User: The target here is a site-specific integrase from Halobacteria, perhaps only one domain of it. The site mixes aromatic rings with acids and bases in close quarters, so an antibody must cover greasy surface without stranding charges or pairing like with like. These are the sequences, numbered straight along each chain.

Target: MPRADVDVPDRPDDAPGVRDVEYWLGVYKTVDDVPDRYRLESFEARFRDEDTWGEYLATRDDLAESTKKNSWYPCGDRFKKYMREEVGRHHALPHPEDVEAYLAHIRDGGYSIKVTERSDNTVYYQHLSPLKTFFNWLVHHVDYPHVYNPILLAGHAGGVTREVWYWQTDYKPDYGDRNDE

Starting antibody, heavy then light: VH: QVQLVQSGAEVKKPGSSVKVSCKASGGLFRDMFISWVRQAPGQGLEWMGWIPVEEDTPNYAQKFQGRVIITADESSNTAYMELNSLKSEDTAVYYCAKGIEFEYGGKTHVNPFAFDIWGQGTMVTVSS VL: DIVLTQTPLSLPVSLGDQASISCRSSQSYVEYDDDTQFHWYLQKPGQSPKLLIYKVSNRASGVPDRFSGSGSGTDFTLKISRVEAEDLGVYFCSQLFQFPPLTFGAGTKLELK

The predicted pose of the binder on its target:
Amino acid sequence: MPRADVDVPDRPDDAPGVRDVEYWLGVYKTVDDVPDRYRLESFEARFRDEDTWGEYLATRDDLAESTKKNSWYPCGDRFKKYMREEVGRHHALPHPEDVEAYLAHIRDGGYSIKVTERSDNTVYYQHLSPLKTFFNWLVHHVDYPHVYNPILLAGHAGGVTREVWYWQTDYKPDYGDRNDE
Amino acid sequence: QVQLVQSGAEVKKPGSSVKVSCKASGGLFRDMFISWVRQAPGQGLEWMGWIPVEEDTPNYAQKFQGRVIITADESSNTAYMELNSLKSEDTAVYYCAKGIEFEYGGKTHVNPFAFDIWGQGTMVTVSS
Amino acid sequence: DIVLTQTPLSLPVSLGDQASISCRSSQSYVEYDDDTQFHWYLQKPGQSPKLLIYKVSNRASGVPDRFSGSGSGTDFTLKISRVEAEDLGVYFCSQLFQFPPLTFGAGTKLELK
């Protein structure tokens, strides 16, 4: 059975709220708006043989070692495998479409021997959010060429990434009817 | 209605281990994120770790790394917290708690960090 | 780790008073977090904590409308418009930044004068 439709809000025209993915976008809303020389695929030589995910995790002294071992290293390893084997690019250099395809695969139970699908809550908290923070780190780091976060562009474009984003943000303010009674 | 029911109070000697159980009912256990929080007598709340049951990927606060093991058993709808190498300062009430759930669009949403349902607490006393 | 500083640590009141409890976070959500995980709990003597407010301002089910939460950035406030006897106890704020660990404030004891 296909998944039930998720009620995702229309893209805001002017002033996105903090719960909208558009609030967190930079100047580029789509990859087509990005000059060719700044598109992430232009930087493959810069990242050859670099464990960029590992460099990021080394900065996260706030994460316990069990958190890194059980959640964040596996998250990176899955994404590295996907980028290497299905896309043919370094894990720091996805297109937004690569992100969308990856997260759709994750939601369908990819890289698991235990489940045949994942809830949107799990996809957000265990898969999307760690990758989002990685690319946010790259965008704000003086030594990296990133001028956009491909996770955010994927969420703006739609699909599973957008569904998962709005699922976790409590988009409907009257949440809490059901299990609190 | 979701309920979390914990195992009974325990008295332990320093250097031993304790394993507290937390049985869930009235909800879908697989969708739960179960946290463990402790409270020493007269003290505040201290988060120890959690387990997203679906992913089965426990995470621990750094303070407890190497001493705590959090697991979940879907066949019995029970989460467990084991604390090893007990010291007198581990004397506390240990709570399990789950994130708030709500339904929207025919699906269950979870905020795993807002704990709406707590177990009754398990007193663990560590004394010689 | 995020440090949460609650003030006051003790708040003596008379029944019917307005009460206000503050919690200041050592980190701001404004630039780096799409999801403000800031919550308030009440713990009555001998009981488990009870969720009052989640994500800054949302009342949990069954929580009376005399409770309200507000704040942004580093400064968060819980207000009780008219204190009742059942409101006495210790109030805790909690927060995380992006991913665990989750931290709690030290608590504010609401007690009768």
């Amino acid at each position: 059975m296909p998944r039930a439709d998720v009620d995702v809000p229309d893209r805001p025209d002017d002033a996105p709220g903090v719960r909208d993915v558009e609030y967190w976008l930079g100047v580029y809303k789509t990859v087509d708006d990005v000059p060719d020389r700044y598109r992430l695929e232009s930087f493959e030589a810069r990242f050859r043989d670099e464990d960029t995910w590992g460099e990021y995790l080394a900065t996260r002294d706030d994460l316990a070692e069990s958190t890194k071992k059980n959640s964040w290293y596996p998250c990176g390893d899955r994404f590295k495998k996907y980028m290497r084997e299905e896309v043919g690019r370094h894990h720091a250099l996805p297109h937004p479409e690569d992100v969308e395809a990856y997260l759709a695969h994750i939601r369908d139970g990819g890289y698991s021997i235990k489940v045949t699908e994942r809830s949107d809550n799990t996809v957000y908290y265990q898969h999307l959010s760690p990758l989002k923070t990685f690319f946010n780190w790259l965008v704000h780091h003086v030594d990296y060429p990133h001028v956009y976060n491909p996770i955010l562009l994927a969420g703006h474009a739609g699909g599973v990434t957008r569904e998962v984003w709005y699922w976790q943000t409590d988009y409907k303010p009257d949440y809490g009817d059901r299990n609190d009674e | 209605q979701v309920q979390l029911v914990q195992s009974g109070a325990e008295v332990k000697k320093p250097g031993s281990s304790v394993k507290v159980s937390c049985k869930a009912s009235g909800g879908l256990f697989r969708d739960m994120f179960i946290s463990w929080v402790r409270q020493a007598p007269g003290q505040g709340l201290e988060w120890m770790g959690w387990i997203p049951v679906e992913e089965d990927t426990p995470n621990y606060a750094q303070k407890f790394q190497g001493r705590v093991i959090i697991t979940a058993d879907e066949s019995s709808n029970t989460a467990y917290m084991e604390l090893n190498s007990l010291k007198s300062e581990d004397t506390a009430v240990y709570y399990c708690a789950k994130g708030i759930e709500f339904e929207y669009g025919g699906k269950t949403h979870v905020n795993p960090f807002a704990f709406d349902i707590w177990g009754q607490g398990t007193m663990v006393t560590v004394s010689s | 780790d995020i440090v949460l500083t609650q003030t006051p640590l003790s708040l003596p009141v008379s029944l019917g008073d307005q009460a206000s409890i503050s919690c200041r976070s050592s980190q701001s959500y404004v630039e780096y977090d799409d999801d403000t995980q800031f919550h308030w709990y009440l713990q009555k003597p001998g009981q488990s904590p009870k969720l009052l407010i989640y994500k800054v301002s949302n009342r949990a089910s069954g929580v009376p409308d005399r409770f309200s939460g507000s704040g942004s950035g580093t400064d968060f406030t819980l207000k009780i418009s008219r204190v009742e006897a059942e409101d006495l106890g210790v109030y805790f704020c909690s927060q995380l930044f992006q991913f665990p660990p989750l931290t709690f404030g030290a608590g504010t004891k609401l007690e009768l004068k």

What should I know before we take the mutations one at a time?

Advisor: That nothing here is measured. The structures are modelled, and each effect comes from comparing how a structure prediction model rates the interface before and after a change. In the starting model, heavy E55 pairs with the target's R118, light D34 pairs with its K132, and heavy-chain CDR3 lies near its W167 and Y125. Each design is compared with the baseline, meaning the best design so far.

User: Start with heavy K107E plus heavy F113H, both in CDR3. Do they strengthen or weaken the complex?

Advisor: They weaken it, by a large predicted margin, so the baseline stays. Before the change, K107 lies against the target's A4 and W167, and F113 against its Y125. Afterwards the model gives no placement reliable enough to read contacts from. Histidine is more polar than phenylalanine, which may suit Y125 less well, but the two mutations come together and the blame can't be divided.

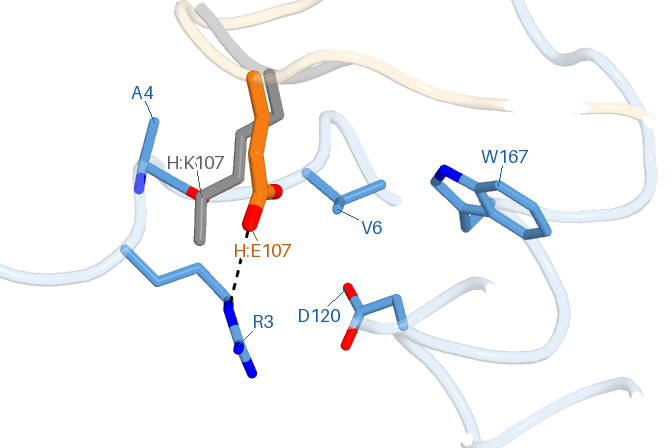
Heavy K107E near target residues A4, V6 and W167, with the old side chain in gray, the new one in orange and the target in blue. Each close-up shows one of several predicted models, with close polar atoms joined by dashes; a bond that most other predictions lack is treated as absent in the text.

User: Next, heavy P112Y with heavy D116N, also in CDR3. Does this pair weaken the interaction?

Advisor: Yes, the predicted interaction weakens greatly, and the baseline is unchanged. P112 starts out against the target's Y125, while D116 has no steady contact. The new model is again too uncertain to show what Y112 or N116 does. Tyrosine is much bulkier than proline, so crowding is a possible reason, though the contacts can't confirm it.

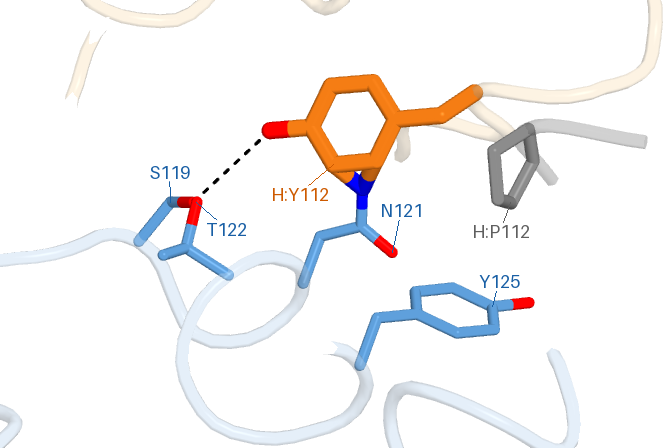
Heavy P112Y beside target residues N121, T122 and Y125.

User: Now light F99S alone, in CDR3. Would the binder hold the target more firmly?

Advisor: No, less firmly, according to the prediction, and the baseline stays. F99 covers the target's T67 and W72. No dependable contact can be read for S99. Serine is small and has no ring, so it probably leaves W72 poorly covered. Since this mutation is made alone, the loss belongs to it.

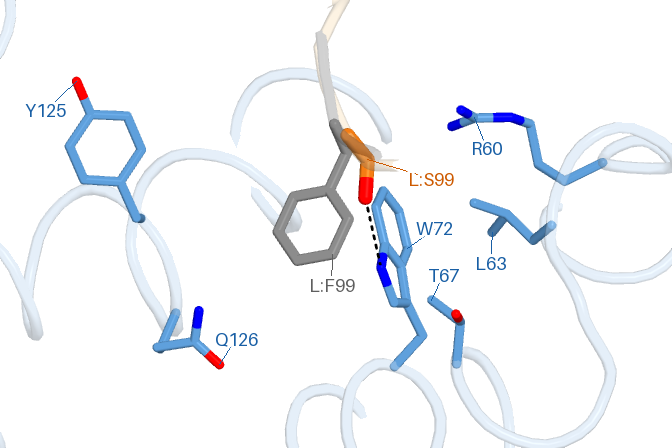
Light F99S near target residues T67 and W72.

User: Heavy F33K, in CDR1, also alone. Does it strengthen or weaken the complex?

Advisor: It weakens it, and the predicted loss is large. The baseline stays. F33 only grazes the target's N121, T122 and Q126, and K33 can't be placed with confidence. Those neighbors are polar but uncharged, so a lysine here probably brings a positive charge with no partner to balance it.

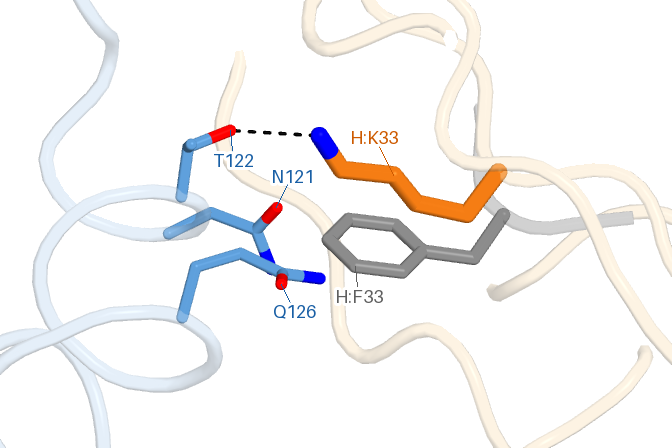
Heavy F33K facing target residues N121, T122 and Q126.

User: Take heavy E103K and light F99H together, one in each CDR3. Do they weaken the interaction?

Advisor: No, the interaction is predicted to tighten, and both mutations enter the baseline. H99 rests on the target's W72, S129 and P130 and hydrogen-bonds to S129, where F99 had covered T67 and W72. Histidine plausibly works because it keeps a ring while adding polarity. Heavy residue 103 trades a glancing touch on R178 for one on N179 and D180. The pose also shifts: heavy F102 reaches W167, while light K55 loses its salt bridge with D170. The credit is shared.

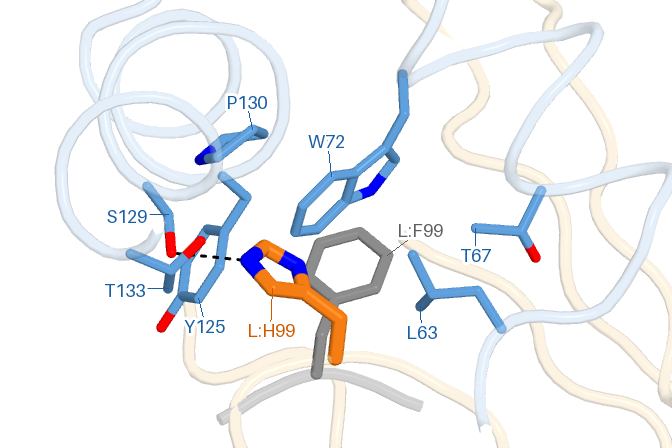
Light F99H with target residues W72, S129 and P130.

User: From that baseline, light Y54H and light F97M. Y54 is a framework residue and F97 is in CDR3. Would the grip be firmer?

Advisor: No, it is predicted to be less firm, so neither is kept. Y54 packs against the target's Y171 and hydrogen-bonds to R178. H54 turns to D170 instead, with a hydrogen bond and some packing. F97 has a slight touch on R60 and D62, which M97 loses. Histidine's smaller ring may not replace what tyrosine offers Y171 and R178, but the pair isn't separated.

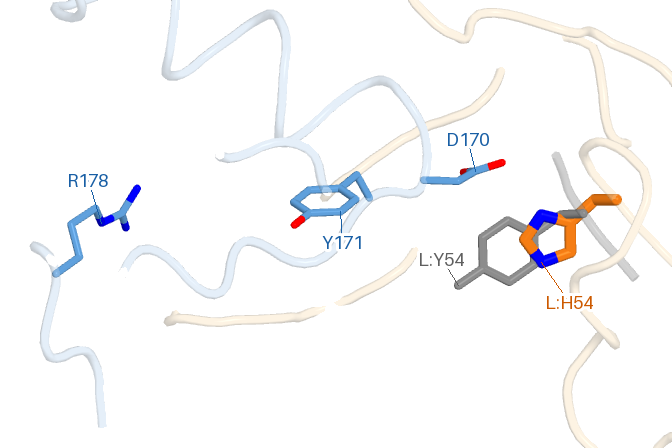
Light Y54H with target residues D170, Y171 and R178.

User: Heavy F102Y and heavy K103Y, neighbors in CDR3. Do they strengthen or weaken the complex?

Advisor: They weaken it, with a large predicted loss, and the baseline stays. F102 sits among the target's W167, Y171 and R178, whereas Y102 packs only on P173. K103's faint contact with N179 and D180 disappears. The pose moves as well, and light D35 loses a hydrogen bond to Y124. Losing two aromatic partners at 102 is a likely contributor, though not an isolated one.

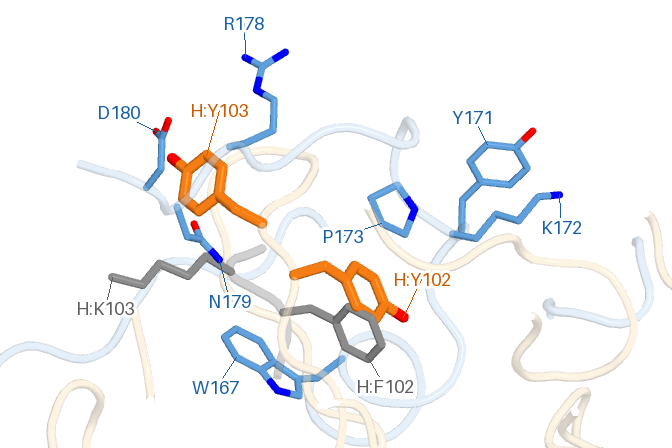
Heavy F102Y and K103Y near target residues W167, Y171 and P173.

User: What about heavy G106S in CDR3 with light N58H in CDR2? Do they weaken the interaction?

Advisor: Yes, the prediction is a weaker interaction, and the baseline stays. Residue 106 has no steady contact before or after, and N58 gives up only a slight touch on the target's P173 and R178. In the shifted pose, heavy K107 and H109 gain contacts with W167 while F102 loses its own. These contacts don't explain the result.

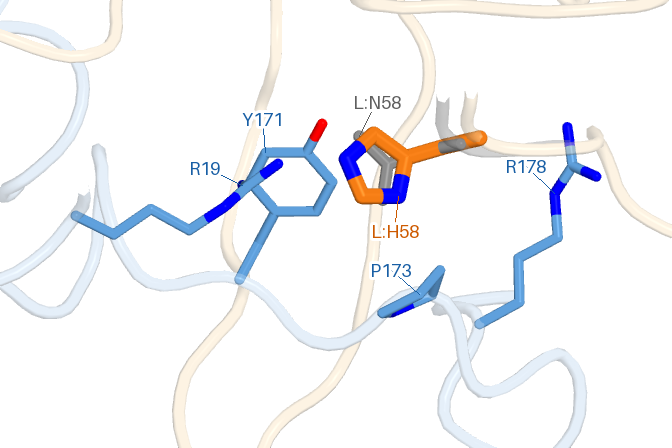
Light N58H near target residues P173 and R178.

User: Heavy P52V and light K55R, both in CDR2. Would the binder hold on more firmly?

Advisor: Yes, more firmly, by prediction, and both join the baseline. V52 packs on the target's Q126 just as P52 does. K55 hydrogen-bonds to the backbone of Q168, but R55 ends up near R19, a like charge. Elsewhere, heavy T57 swaps a hydrogen bond to Q126 for packing on N70, and light D35 loses its bond to Y124. On paper that is no clear gain, so the contacts leave the improvement unexplained.

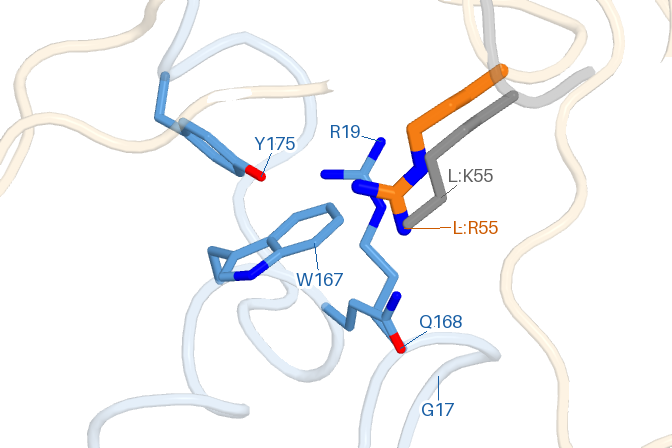
Light K55R near target residues R19, W167 and Q168.

User: Heavy M32D and light D33G, each in a CDR1. Do they strengthen or weaken the complex?

Advisor: They strengthen it, in the model's estimate, and both are carried forward. Heavy residue 32 has no steady contact in either form. Light D33 barely meets the target's W24 and K132, while G33 lies loosely near V18, W24, Y124 and W165. Removing a charged side chain may suit that largely aromatic corner. In the new pose light Y32 packs on W24 and heavy Y104 on D7, but heavy K107 loses a salt bridge with E163. Neither mutation can claim the gain alone.

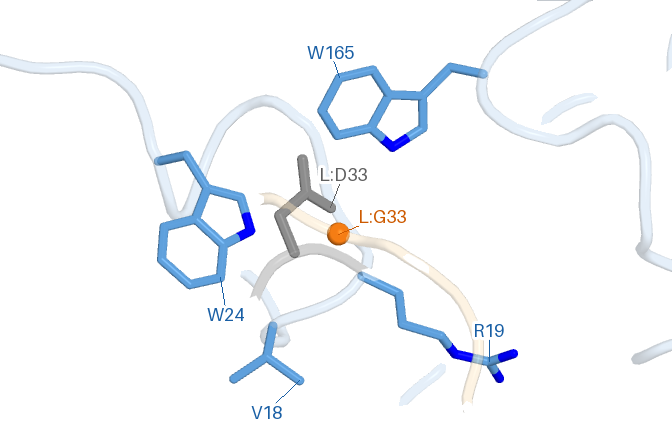
Light D33G near target residues V18, W24 and W165, with the old binder laid onto the new pose.

User: Light R55S, a single mutation in CDR2. Does it weaken the interaction?

Advisor: No, the interaction is predicted to be essentially unaffected, and the baseline keeps R55. That arginine has a salt bridge with the target's D170 and a hydrogen bond to the backbone of Q168, but it also sits close to R19. S55 has no steady contact at all. Attraction to D170 and repulsion from R19 may roughly cancel, which would make the side chain less valuable than its contacts suggest.

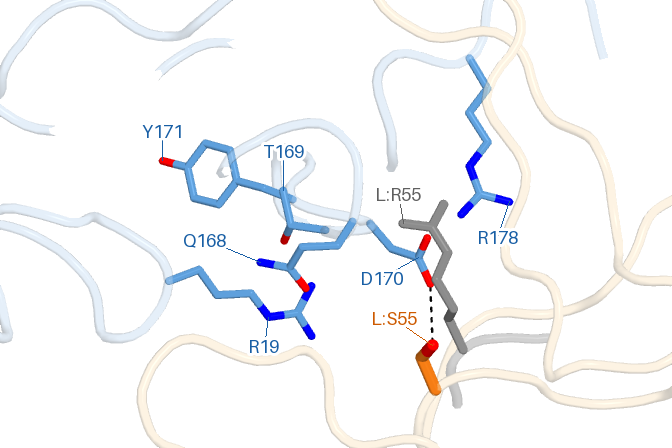
Light R55S near target residues R19, Q168 and D170.

User: Heavy F33Y in CDR1 and light P100A in CDR3. Would the grip be firmer?

Advisor: No, about as firm as before, on the prediction, so the baseline stands. F33 now packs on the target's Y125, while Y33 hydrogen-bonds to Q126. A100 packs on D62, where P100 only brushed T67. The shifted pose brings heavy P112 onto Y125 but costs light D35 its salt bridge with R19. Gains and losses plausibly offset each other.

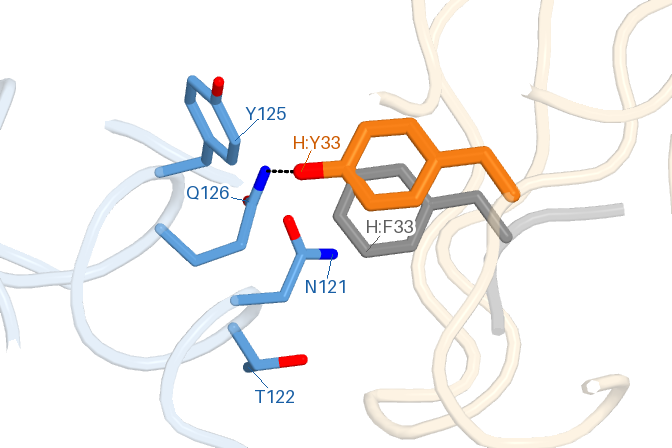
Heavy F33Y with target residues Y125 and Q126.

User: Heavy D31E and light Y32W, again one in each CDR1. Do they strengthen or weaken the complex?

Advisor: Neither, as far as the prediction can tell, and the baseline stays. E31 keeps the negative charge and the packing on the target's S119, and its backbone adds a hydrogen bond to N121. Y32 packs on W24, K132, N136 and L152. W32 keeps W24 and L152 and adds V21, W165 and Y166. Both swaps preserve the general character of the side chain, which may be why little changes.

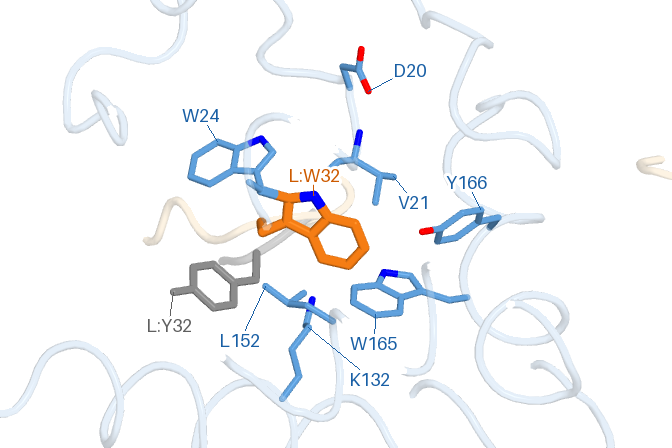
Light Y32W among target residues V21, W24, W165 and Y166.

User: Heavy F33N, by itself. Does it weaken the interaction?

Advisor: No, the interaction is predicted to tighten, and N33 enters the baseline. F33's packing on the target's Y125 is lost, and N33 makes no steady contact of its own. The gains are elsewhere: heavy F102 and Y104 both pack on W167, and H109 hydrogen-bonds to it. A smaller, uncharged side chain may let CDR3 settle better against W167. The mutation is alone, so the improvement is its own, even if indirect.

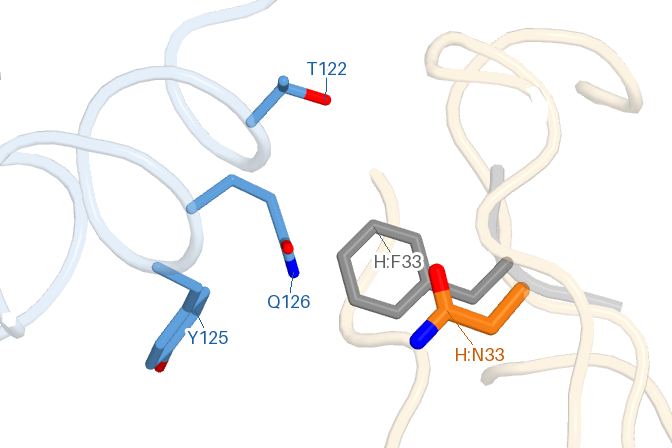
Heavy F33N near target residues T122, Y125 and Q126.

User: Heavy D32M and light H99F, which put back the starting residue at both positions. Would the binder hold more firmly?

Advisor: No, much less firmly, the model predicts, and the baseline stays. Heavy residue 32 again touches nothing steadily. H99 has by now moved to hydrogen-bond with the target's R60 and D62, and F99 returns to T67, S71 and W72. Phenylalanine's side chain can't form those hydrogen bonds, a plausible part of the loss. Heavy D31 also loses S119 and N121, and Y104 loses W167. The shares of the two mutations remain unknown.

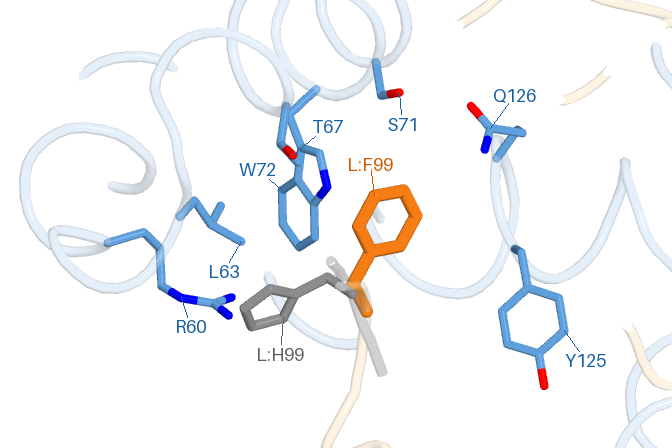
Light H99F with target residues R60, T67 and W72.

User: And heavy F113M with light H99Y, both in CDR3? Do they strengthen or weaken the complex?

Advisor: Neither, by prediction, so the baseline is kept. M113 still packs on the target's Y125, as F113 does. Y99 leaves R60, D62 and L63 for W72 and S129, with a hydrogen bond to S129. Tyrosine, like histidine, combines a ring with polarity, which may be why the exchange costs little.

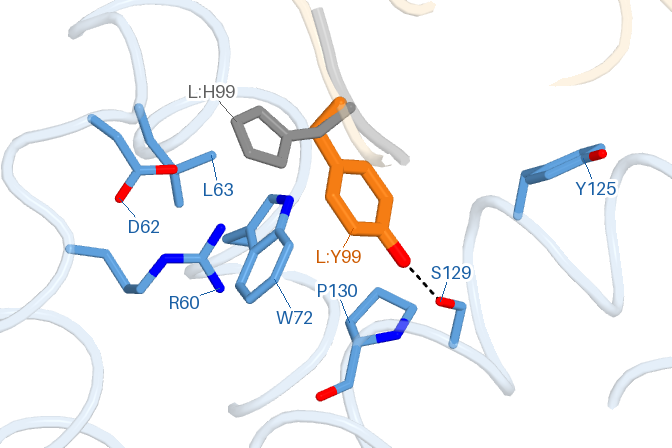
Light H99Y with target residues D62, W72 and S129.

User: So which design finishes as the best, and what does it carry?

Advisor: The one with heavy M32D, F33N, P52V and E103K and light D33G, K55R and F99H. Its predicted improvement over the start is large.

Final antibody, heavy then light: VH: QVQLVQSGAEVKKPGSSVKVSCKASGGLFRDDNISWVRQAPGQGLEWMGWIVVEEDTPNYAQKFQGRVIITADESSNTAYMELNSLKSEDTAVYYCAKGIEFKYGGKTHVNPFAFDIWGQGTMVTVSS VL: DIVLTQTPLSLPVSLGDQASISCRSSQSYVEYGDDTQFHWYLQKPGQSPKLLIYRVSNRASGVPDRFSGSGSGTDFTLKISRVEAEDLGVYFCSQLFQHPPLTFGAGTKLELK

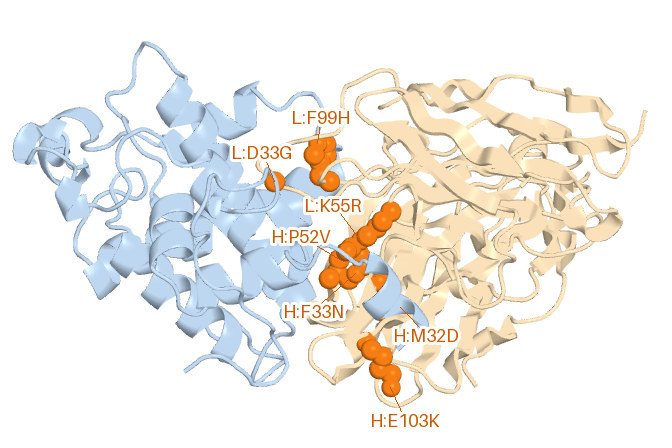
The whole final complex, with the target in pale blue, the binder in pale orange and the side chains that differ from the start as orange spheres.

User: What does this target want from a binder?

Advisor: The predictions favor aromatic cover where the target shows its own rings. Heavy F102, Y104 and H109 gather on W167, heavy F113 packs on Y125, and light Y32 packs on W24. At 113 methionine seems tolerated, and at light 32 tryptophan does, though each was tried with a partner.

They also favor matched charges. In the final model heavy E55 pairs with R118, heavy E74 with K114, and light D34 and D35 with K132 and R19. Light R55 looks less critical, since serine does about as well.

Light 99 seems to want a ring that can also hydrogen-bond. Histidine is in the best design, tyrosine looks comparable, and serine is worse. Phenylalanine fares badly on its return, but alongside another mutation. Heavy 33 favors a small, neutral asparagine over phenylalanine and rejects lysine. Heavy D32 appears useful despite lacking direct contacts, but that case is never isolated.

What to avoid, on these predictions, is an unpartnered positive charge at heavy 33 or a ringless side chain at light 99. Changing heavy 102 and 103 together, or heavy 112 and 116 together, also looks risky, though which member of each pair does the harm is unresolved.